A minibinder against the cysteine loop of a Verrucomicrobium heavy-metal-associated domain

A loop cysteine, the first in a Cys-X-X-Cys motif, marks the binding site on the target, a heavy-metal-associated domain-containing protein from Verrucomicrobium. The binder is a helical miniprotein of 76 residues. All structures and binding outcomes described here are computed predictions, and none comes from an assay.

Target sequence: MKRFAQSLSLLLAAASLPLLGADPVAKGTEYTATVSGIVCASCKAHVTEALKKLPGVTAVEVTKGAEANTQKVTFAASTDTLTKQDAVNALGESASQYQILSLDKTAK

Starting binder: SAIAELERFLRERLRALGGAEGGPVDEELLEDFAEVAVRRVRRNPSSVAMVIRKILSMSEREQVEASRLILRRLRQ

Backbone model:
Amino acid sequence: MKRFAQSLSLLLAAASLPLLGADPVAKGTEYTATVSGIVCASCKAHVTEALKKLPGVTAVEVTKGAEANTQKVTFAASTDTLTKQDAVNALGESASQYQILSLDKTAK
Amino acid sequence: SAIAELERFLRERLRALGGAEGGPVDEELLEDFAEVAVRRVRRNPSSVAMVIRKILSMSEREQVEASRLILRRLRQ
């Protein structure tokens, strides 16, 4: 019997709908912050880890800001009500080292 | 002087941490920091304390790199 094991495999393959879990991530609200004090790789890591505490934040990008000693920080969150103070609170004690100058929803 | 104080601090960092390696370094960020730090201390000597505190908040590898970059700019 060359085919007797196939019936269970097909049922298990159909039950593996979680493999379709590579669908696009759920929409989030994108935010752009202007920050000062991100002057090193350790600085980027600290800010990134802190912002991941916010609802639904999984990716944080840090790029050059408009001014020489500022940085642009972008991320998506699962809520559209985040305020600058929420980001400051997420920084915790690090808020004394990383000033959040503004936080706005990214225009699309 | 504030420049002499900064220079003494940076040389001590290099001596104490000398061969520190490992961990990520963002050279572009540290170069920008070094430029701004030197400019600020030259314009306002009281800013030395803030520059020192910022350097001390970095990893050991980054403190070494920032110190080398600042010392180089101080000689210009």

In the starting model, binder Leu29, Leu30 and Phe33 in helix 2, together with Met58 in a loop, cover target Val39 and Cys40. Binder Pro24 rests on target Ala41, while binder Asp26 and Asp32 form salt bridges with target Lys44 and Lys64, respectively. Binder Lys54 and Ser57 hydrogen-bond to target Gln97, and binder Glu62 to target Ala41 and Ser42. Each mutant carries replacements in the binder and is compared with the parent sequence, the best design up to that point.

(1) The pair p.Val25Leu and p.Leu30Pro is predicted to be highly damaging, and the parent sequence stays. Binder Val25 only grazes target Ala41, whereas Leu30 packs against target Cys40. The mutant has no reliable placement. Proline probably disturbs helix 2 as well as removing that packing, although the two replacements are not separated.

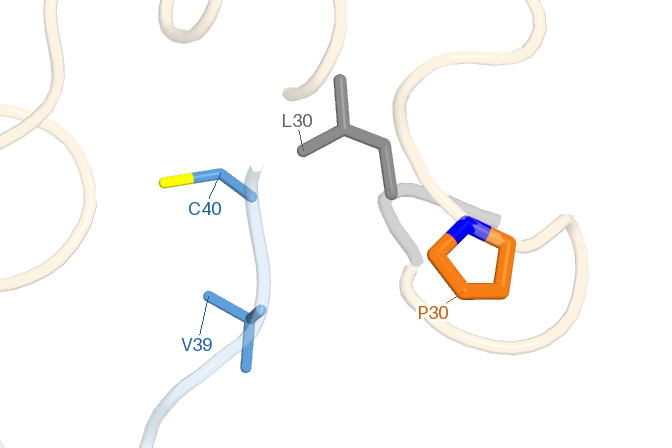
p.Leu30Pro is overlaid on the parent pose near target Val39 and Cys40, with the old side chain gray, the new one orange and target residues blue. The close-ups each come from a single predicted structure, whose polar contacts are dashed; the text follows the consensus of the predictions, so the two can differ.

(2) With p.Val36Tyr, computed binding goes up, and this mutant becomes the parent sequence. Valine in helix 2 scarcely reaches target Asn69, but tyrosine packs against it. The longer aromatic side chain appears to close a gap to this target loop, outweighing the loss of contact between binder Leu29 and target Lys44.

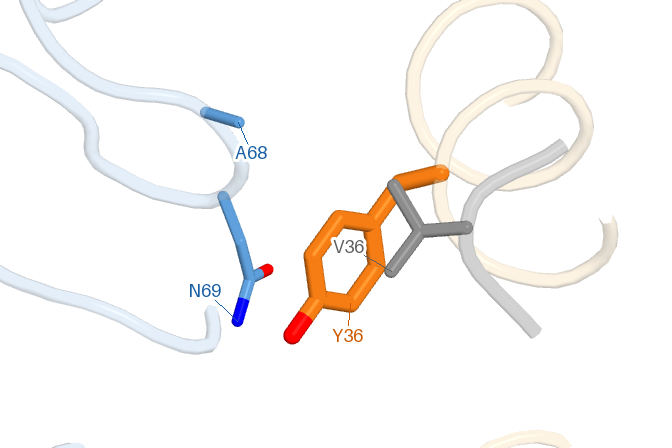
p.Val36Tyr is shown with target Ala68 and Asn69.

(3) Combining p.Phe33Tyr and p.Glu62Ala is predicted to be strongly deleterious, so neither is kept. Binder Phe33 packs on target Val39. Glu62, in helix 4, lies against target Cys40 and hydrogen-bonds to Ser42 and the backbone of Ala41 and Ser42. The mutant's pose is uncertain. Alanine cannot make those bonds, and tyrosine brings a hydroxyl to a nonpolar contact, so either could be responsible.

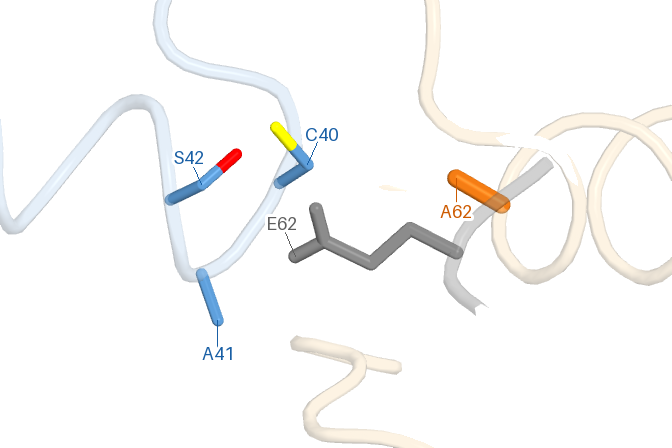
p.Glu62Ala is shown with target Cys40, Ala41 and Ser42.

(4) The modelled interface deteriorates sharply with p.Glu62Pro, which is discarded. No dependable complex emerges. The parent's carboxylate suits the backbone NH groups and serine hydroxyl at target Ala41 and Ser42, where a helix begins. Proline offers them no acceptor and may also strain binder helix 4.

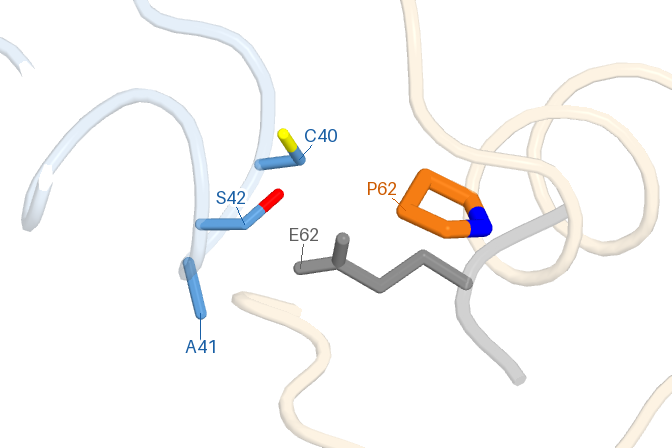
p.Glu62Pro is shown with target Cys40, Ala41 and Ser42.

(5) Together, p.Tyr36Phe and p.Glu62Asp are predicted to be neutral, and the parent sequence is retained. Phenylalanine still packs on target Asn69, and aspartate preserves the contacts with target Cys40, Ala41 and Ser42. The backbone of binder Ser59 gains a hydrogen bond to target Ser42. Keeping the ring and the carboxylate seems sufficient here.

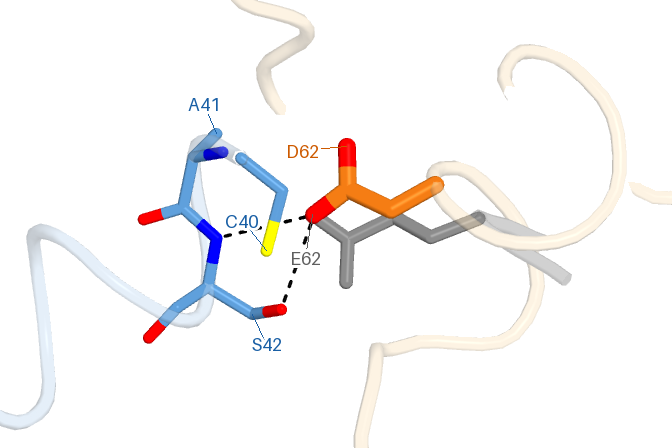
p.Glu62Asp is shown with target Cys40, Ala41 and Ser42.

(6) The pair p.Leu29Phe and p.Ser59Thr is predicted to be advantageous, and both are carried forward. Leucine contacts target Val39 and Cys40. Phenylalanine leaves Cys40 but spans Ile38, Val39, Lys44, Val62, Thr63, Lys64 and Gln71, bridging the target's cysteine loop and strands. Binder Glu28 also gains packing and a salt bridge with target Lys64. Loop residue 59 only brushes target Ser42 in either form, which makes the ring the likelier, though unproven, cause.

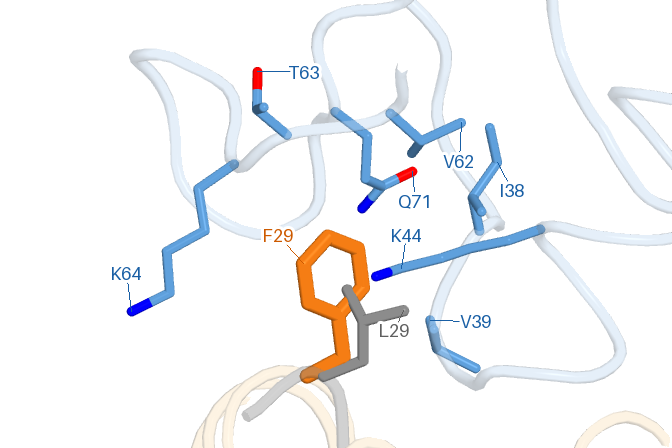
p.Leu29Phe is shown with target Ile38, Val39, Lys44, Val62, Thr63, Lys64 and Gln71.

(7) Computed binding goes down with the reversions p.Phe29Leu and p.Tyr36Val, and the parent sequence stands. Leucine retreats to target Val39 and Cys40, and binder Glu28 stops packing on target Lys64. Valine still contacts target Asn69, along with Ala68. The shrunken contact at position 29 is a plausible explanation, but both rings are removed at once.

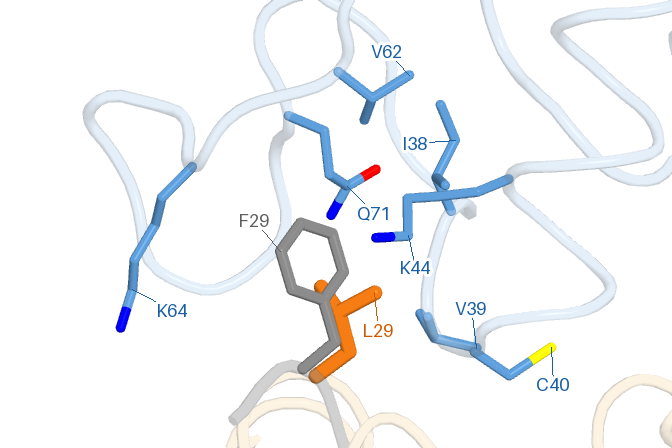
p.Phe29Leu is shown with target Ile38, Val39, Cys40, Lys44, Val62, Lys64 and Gln71.

(8) Introducing p.Pro24Leu with p.Phe33Val is predicted to be very harmful, and neither is adopted. The parent's Pro24 packs on target Ala41 and its Phe33 on target Val39, while the mutant cannot be docked with confidence. Leucine may loosen the binder loop, and valine may be too short to cover Val39.

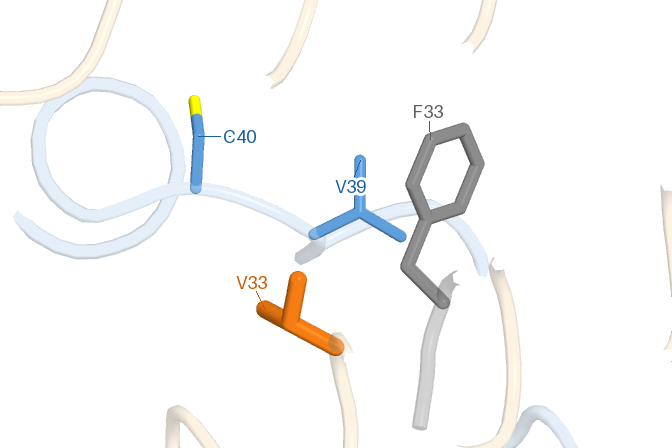
p.Phe33Val is shown with target Val39 and Cys40.

(9) The modelled interface improves with p.Val25Ile and p.Glu35Arg, giving a new parent sequence. Loop residue 25 goes from no stable contact to a glancing one with target Ala41, and position 35 in helix 2 has none before or after. Binder Lys54 adds a further hydrogen bond to target Gln97. The replaced residues' own contacts do not explain the gain.

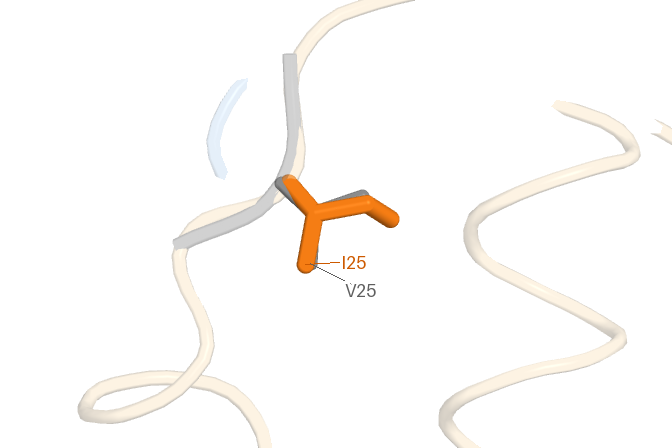
p.Val25Ile is shown with no target residue close enough to draw.

(10) The replacements p.Ala4Gly and p.Asp32Thr are predicted to be severely damaging and are dropped. Binder Ala4, in helix 1, makes no lasting target contact, whereas Asp32 pairs with target Lys64. The mutant's position is unresolved. Threonine lacks the charge for that salt bridge, and glycine could weaken its helix.

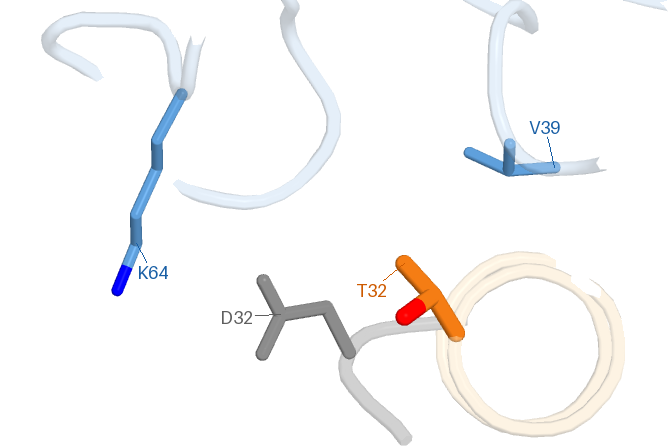
p.Asp32Thr is shown with target Val39 and Lys64.

(11) Computed binding falls steeply with p.Glu60Pro and p.Val64Arg, leaving the parent sequence in place. Neither helix 4 position contacts the target steadily, before or after. Binder Lys54 loses its added hydrogen bond to target Gln97, but this hardly accounts for so large a drop. An indirect effect on the binder's fold is possible.

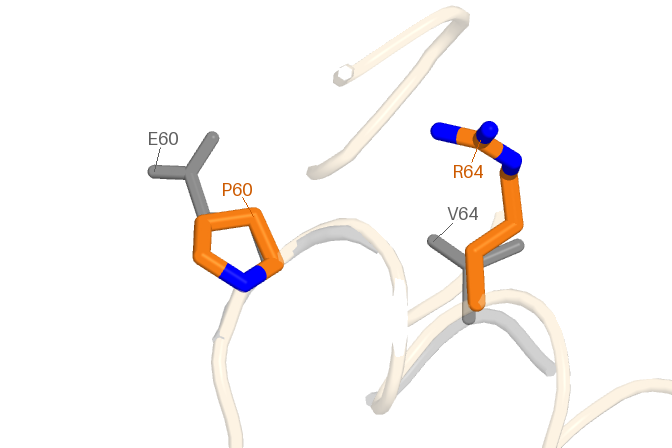
p.Glu60Pro and p.Val64Arg are shown with no target residue close enough to draw.

(12) On its own, p.Leu30Lys is predicted to be strongly deleterious and is not retained. Leucine's packing on target Cys40 gives way to an unreliable pose. Lysine is generally comfortable in helices, so the result suggests that this position needs a nonpolar side chain and accommodates a charge poorly.

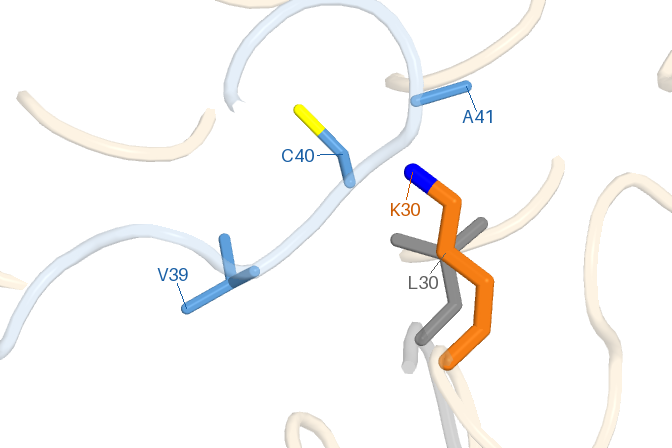
p.Leu30Lys is overlaid on the parent pose near target Val39, Cys40 and Ala41.

(13) With p.Glu5Ala and p.Asp32Thr, the modelled interface deteriorates greatly, and the parent sequence is unchanged. Binder Glu5, in helix 1, has no persistent target contact, and no clear binding mode is found for the mutant. As in mutant 10, suspicion falls on removal of the acid facing target Lys64.

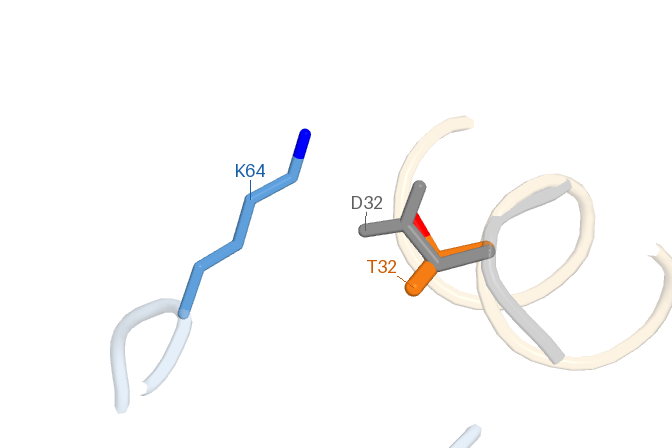
p.Asp32Thr is overlaid on the parent pose near target Lys64.

(14) The combination of p.Phe33Tyr and p.Tyr36Ile is predicted to be highly harmful and is set aside. In the current parent, Tyr36 both packs against and hydrogen-bonds to target Asn69, and Phe33 covers target Val39. The mutant lacks a trustworthy pose. Isoleucine gives up the ring and hydroxyl at position 36, but p.Phe33Tyr, shared with mutant 3, may also be at fault.

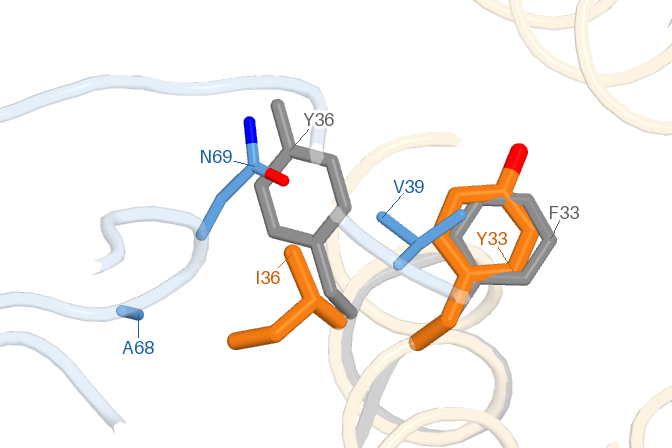
p.Tyr36Ile and p.Phe33Tyr are overlaid on the parent pose near target Val39, Ala68 and Asn69.

(15) Pairing p.Ile25Val with p.Asp32Thr lowers computed binding drastically, so the parent sequence remains. The complex is poorly defined. Binder Ile25 only skims target Ala41, and earlier parents dock with valine there, so loss of the salt bridge to target Lys64 is the more probable cause.

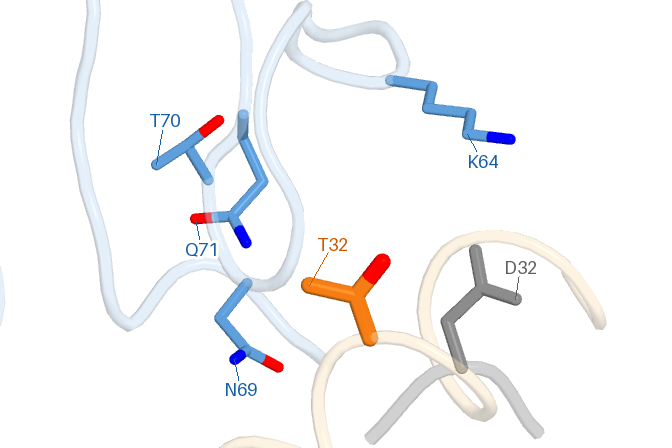
p.Asp32Thr is shown with target Lys64, Asn69, Thr70 and Gln71.

(16) Jointly, p.Glu28Trp and p.Tyr36Asn are predicted to be very damaging, and both are rejected. Binder Glu28, in helix 2, packs and pairs with target Lys64, while Tyr36 engages target Asn69. The mutant finds no convincing orientation. Tryptophan removes a complementary charge, and asparagine may be too short to substitute for tyrosine.

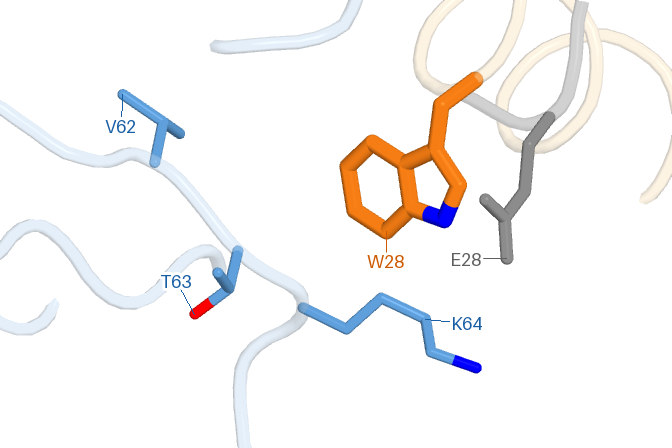
p.Glu28Trp is shown with target Val62, Thr63 and Lys64.

(17) Alone, p.Asp32Thr is predicted to be severely deleterious, and aspartate is kept. A pose with a salt bridge to target Lys64 again gives way to an uncertain one. This replacement is therefore enough to account for mutants 10, 13 and 15, whose other replacements cannot be judged. Lost charge is the likely reason, although threonine also suits helices poorly.

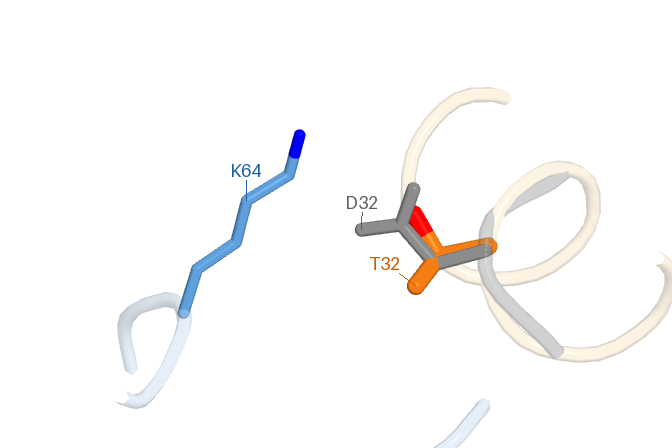
p.Asp32Thr is overlaid on the parent pose near target Lys64.

(18) The modelled interface deteriorates markedly with p.Phe29Glu and p.Phe33Leu, which are not carried forward. The parent's rings cover target Val39 and, through Phe29, reach the target strands, but the mutant has no credible placement. Glutamate presumably fits this largely nonpolar packing badly, even with lysines nearby. The share due to leucine is unknown.

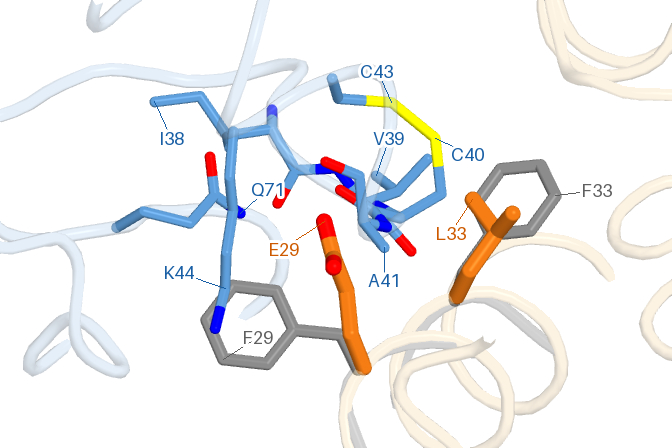
p.Phe29Glu and p.Phe33Leu are overlaid on the parent pose near target Ile38, Val39, Cys40, Ala41, Cys43, Lys44 and Gln71.

(19) The pair p.Asp26Ala and p.Glu28Trp is predicted to be strongly harmful, and the parent sequence is retained. Alanine loses the binder loop's salt bridge to target Lys44 and its packing on Ala41. Tryptophan packs on target Val62, Thr63, Lys64 and Gln71 but forms no salt bridge. Binder Phe29 shifts from target Ile38 and Val62 toward Cys40 and Ala41, and binder Pro24 leaves Ala41. The added bulk apparently cannot offset the lost charge pairs and displaced ring.

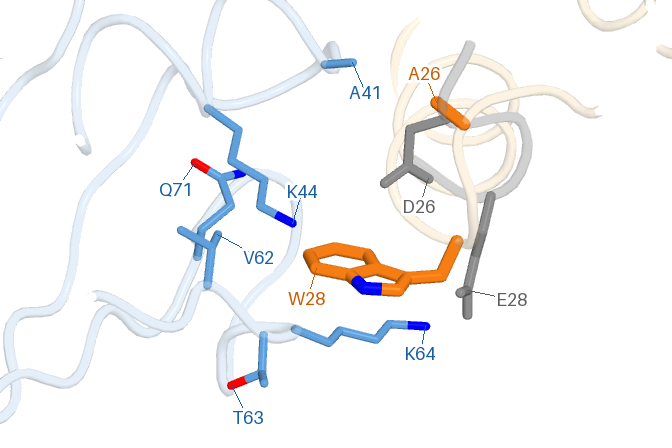
p.Glu28Trp and p.Asp26Ala are shown with target Ala41, Lys44, Val62, Thr63, Lys64 and Gln71.

The best design is mutant 9, carrying p.Val25Ile, p.Leu29Phe, p.Glu35Arg, p.Val36Tyr and p.Ser59Thr. Its interface is modelled with confidence, and it is predicted to bind far better than the starting design.

Final binder: SAIAELERFLRERLRALGGAEGGPIDEEFLEDFARYAVRRVRRNPSSVAMVIRKILSMTEREQVEASRLILRRLRQ

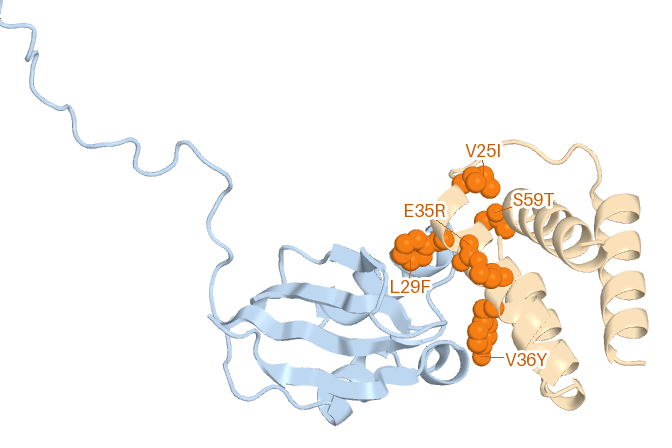
The final complex is shown with the target pale blue, the binder pale orange and the side chains that differ from the start as orange spheres.

For this target, the predictions favor nonpolar cover over Val39 and Cys40, supplied by binder Leu30, Phe33 and Met58. They also favor an aromatic ring at binder position 29, reaching the target strands, and another at 36, against target Asn69. Acids flank this core: binder Asp26 faces target Lys44, Glu28 and Asp32 face target Lys64, and glutamate or aspartate at 62 meets target Ala41 and Ser42. Binder Lys54 adds hydrogen bonds to target Gly37 and Gln97, although it is never varied.

The clearest choices to avoid are lysine at binder position 30, threonine at 32 and proline at 62, each predicted to be highly damaging alone. Changing Phe33, placing a charge at 29 or removing the acids at 26 and 28 is also disfavored, though only on evidence from paired replacements.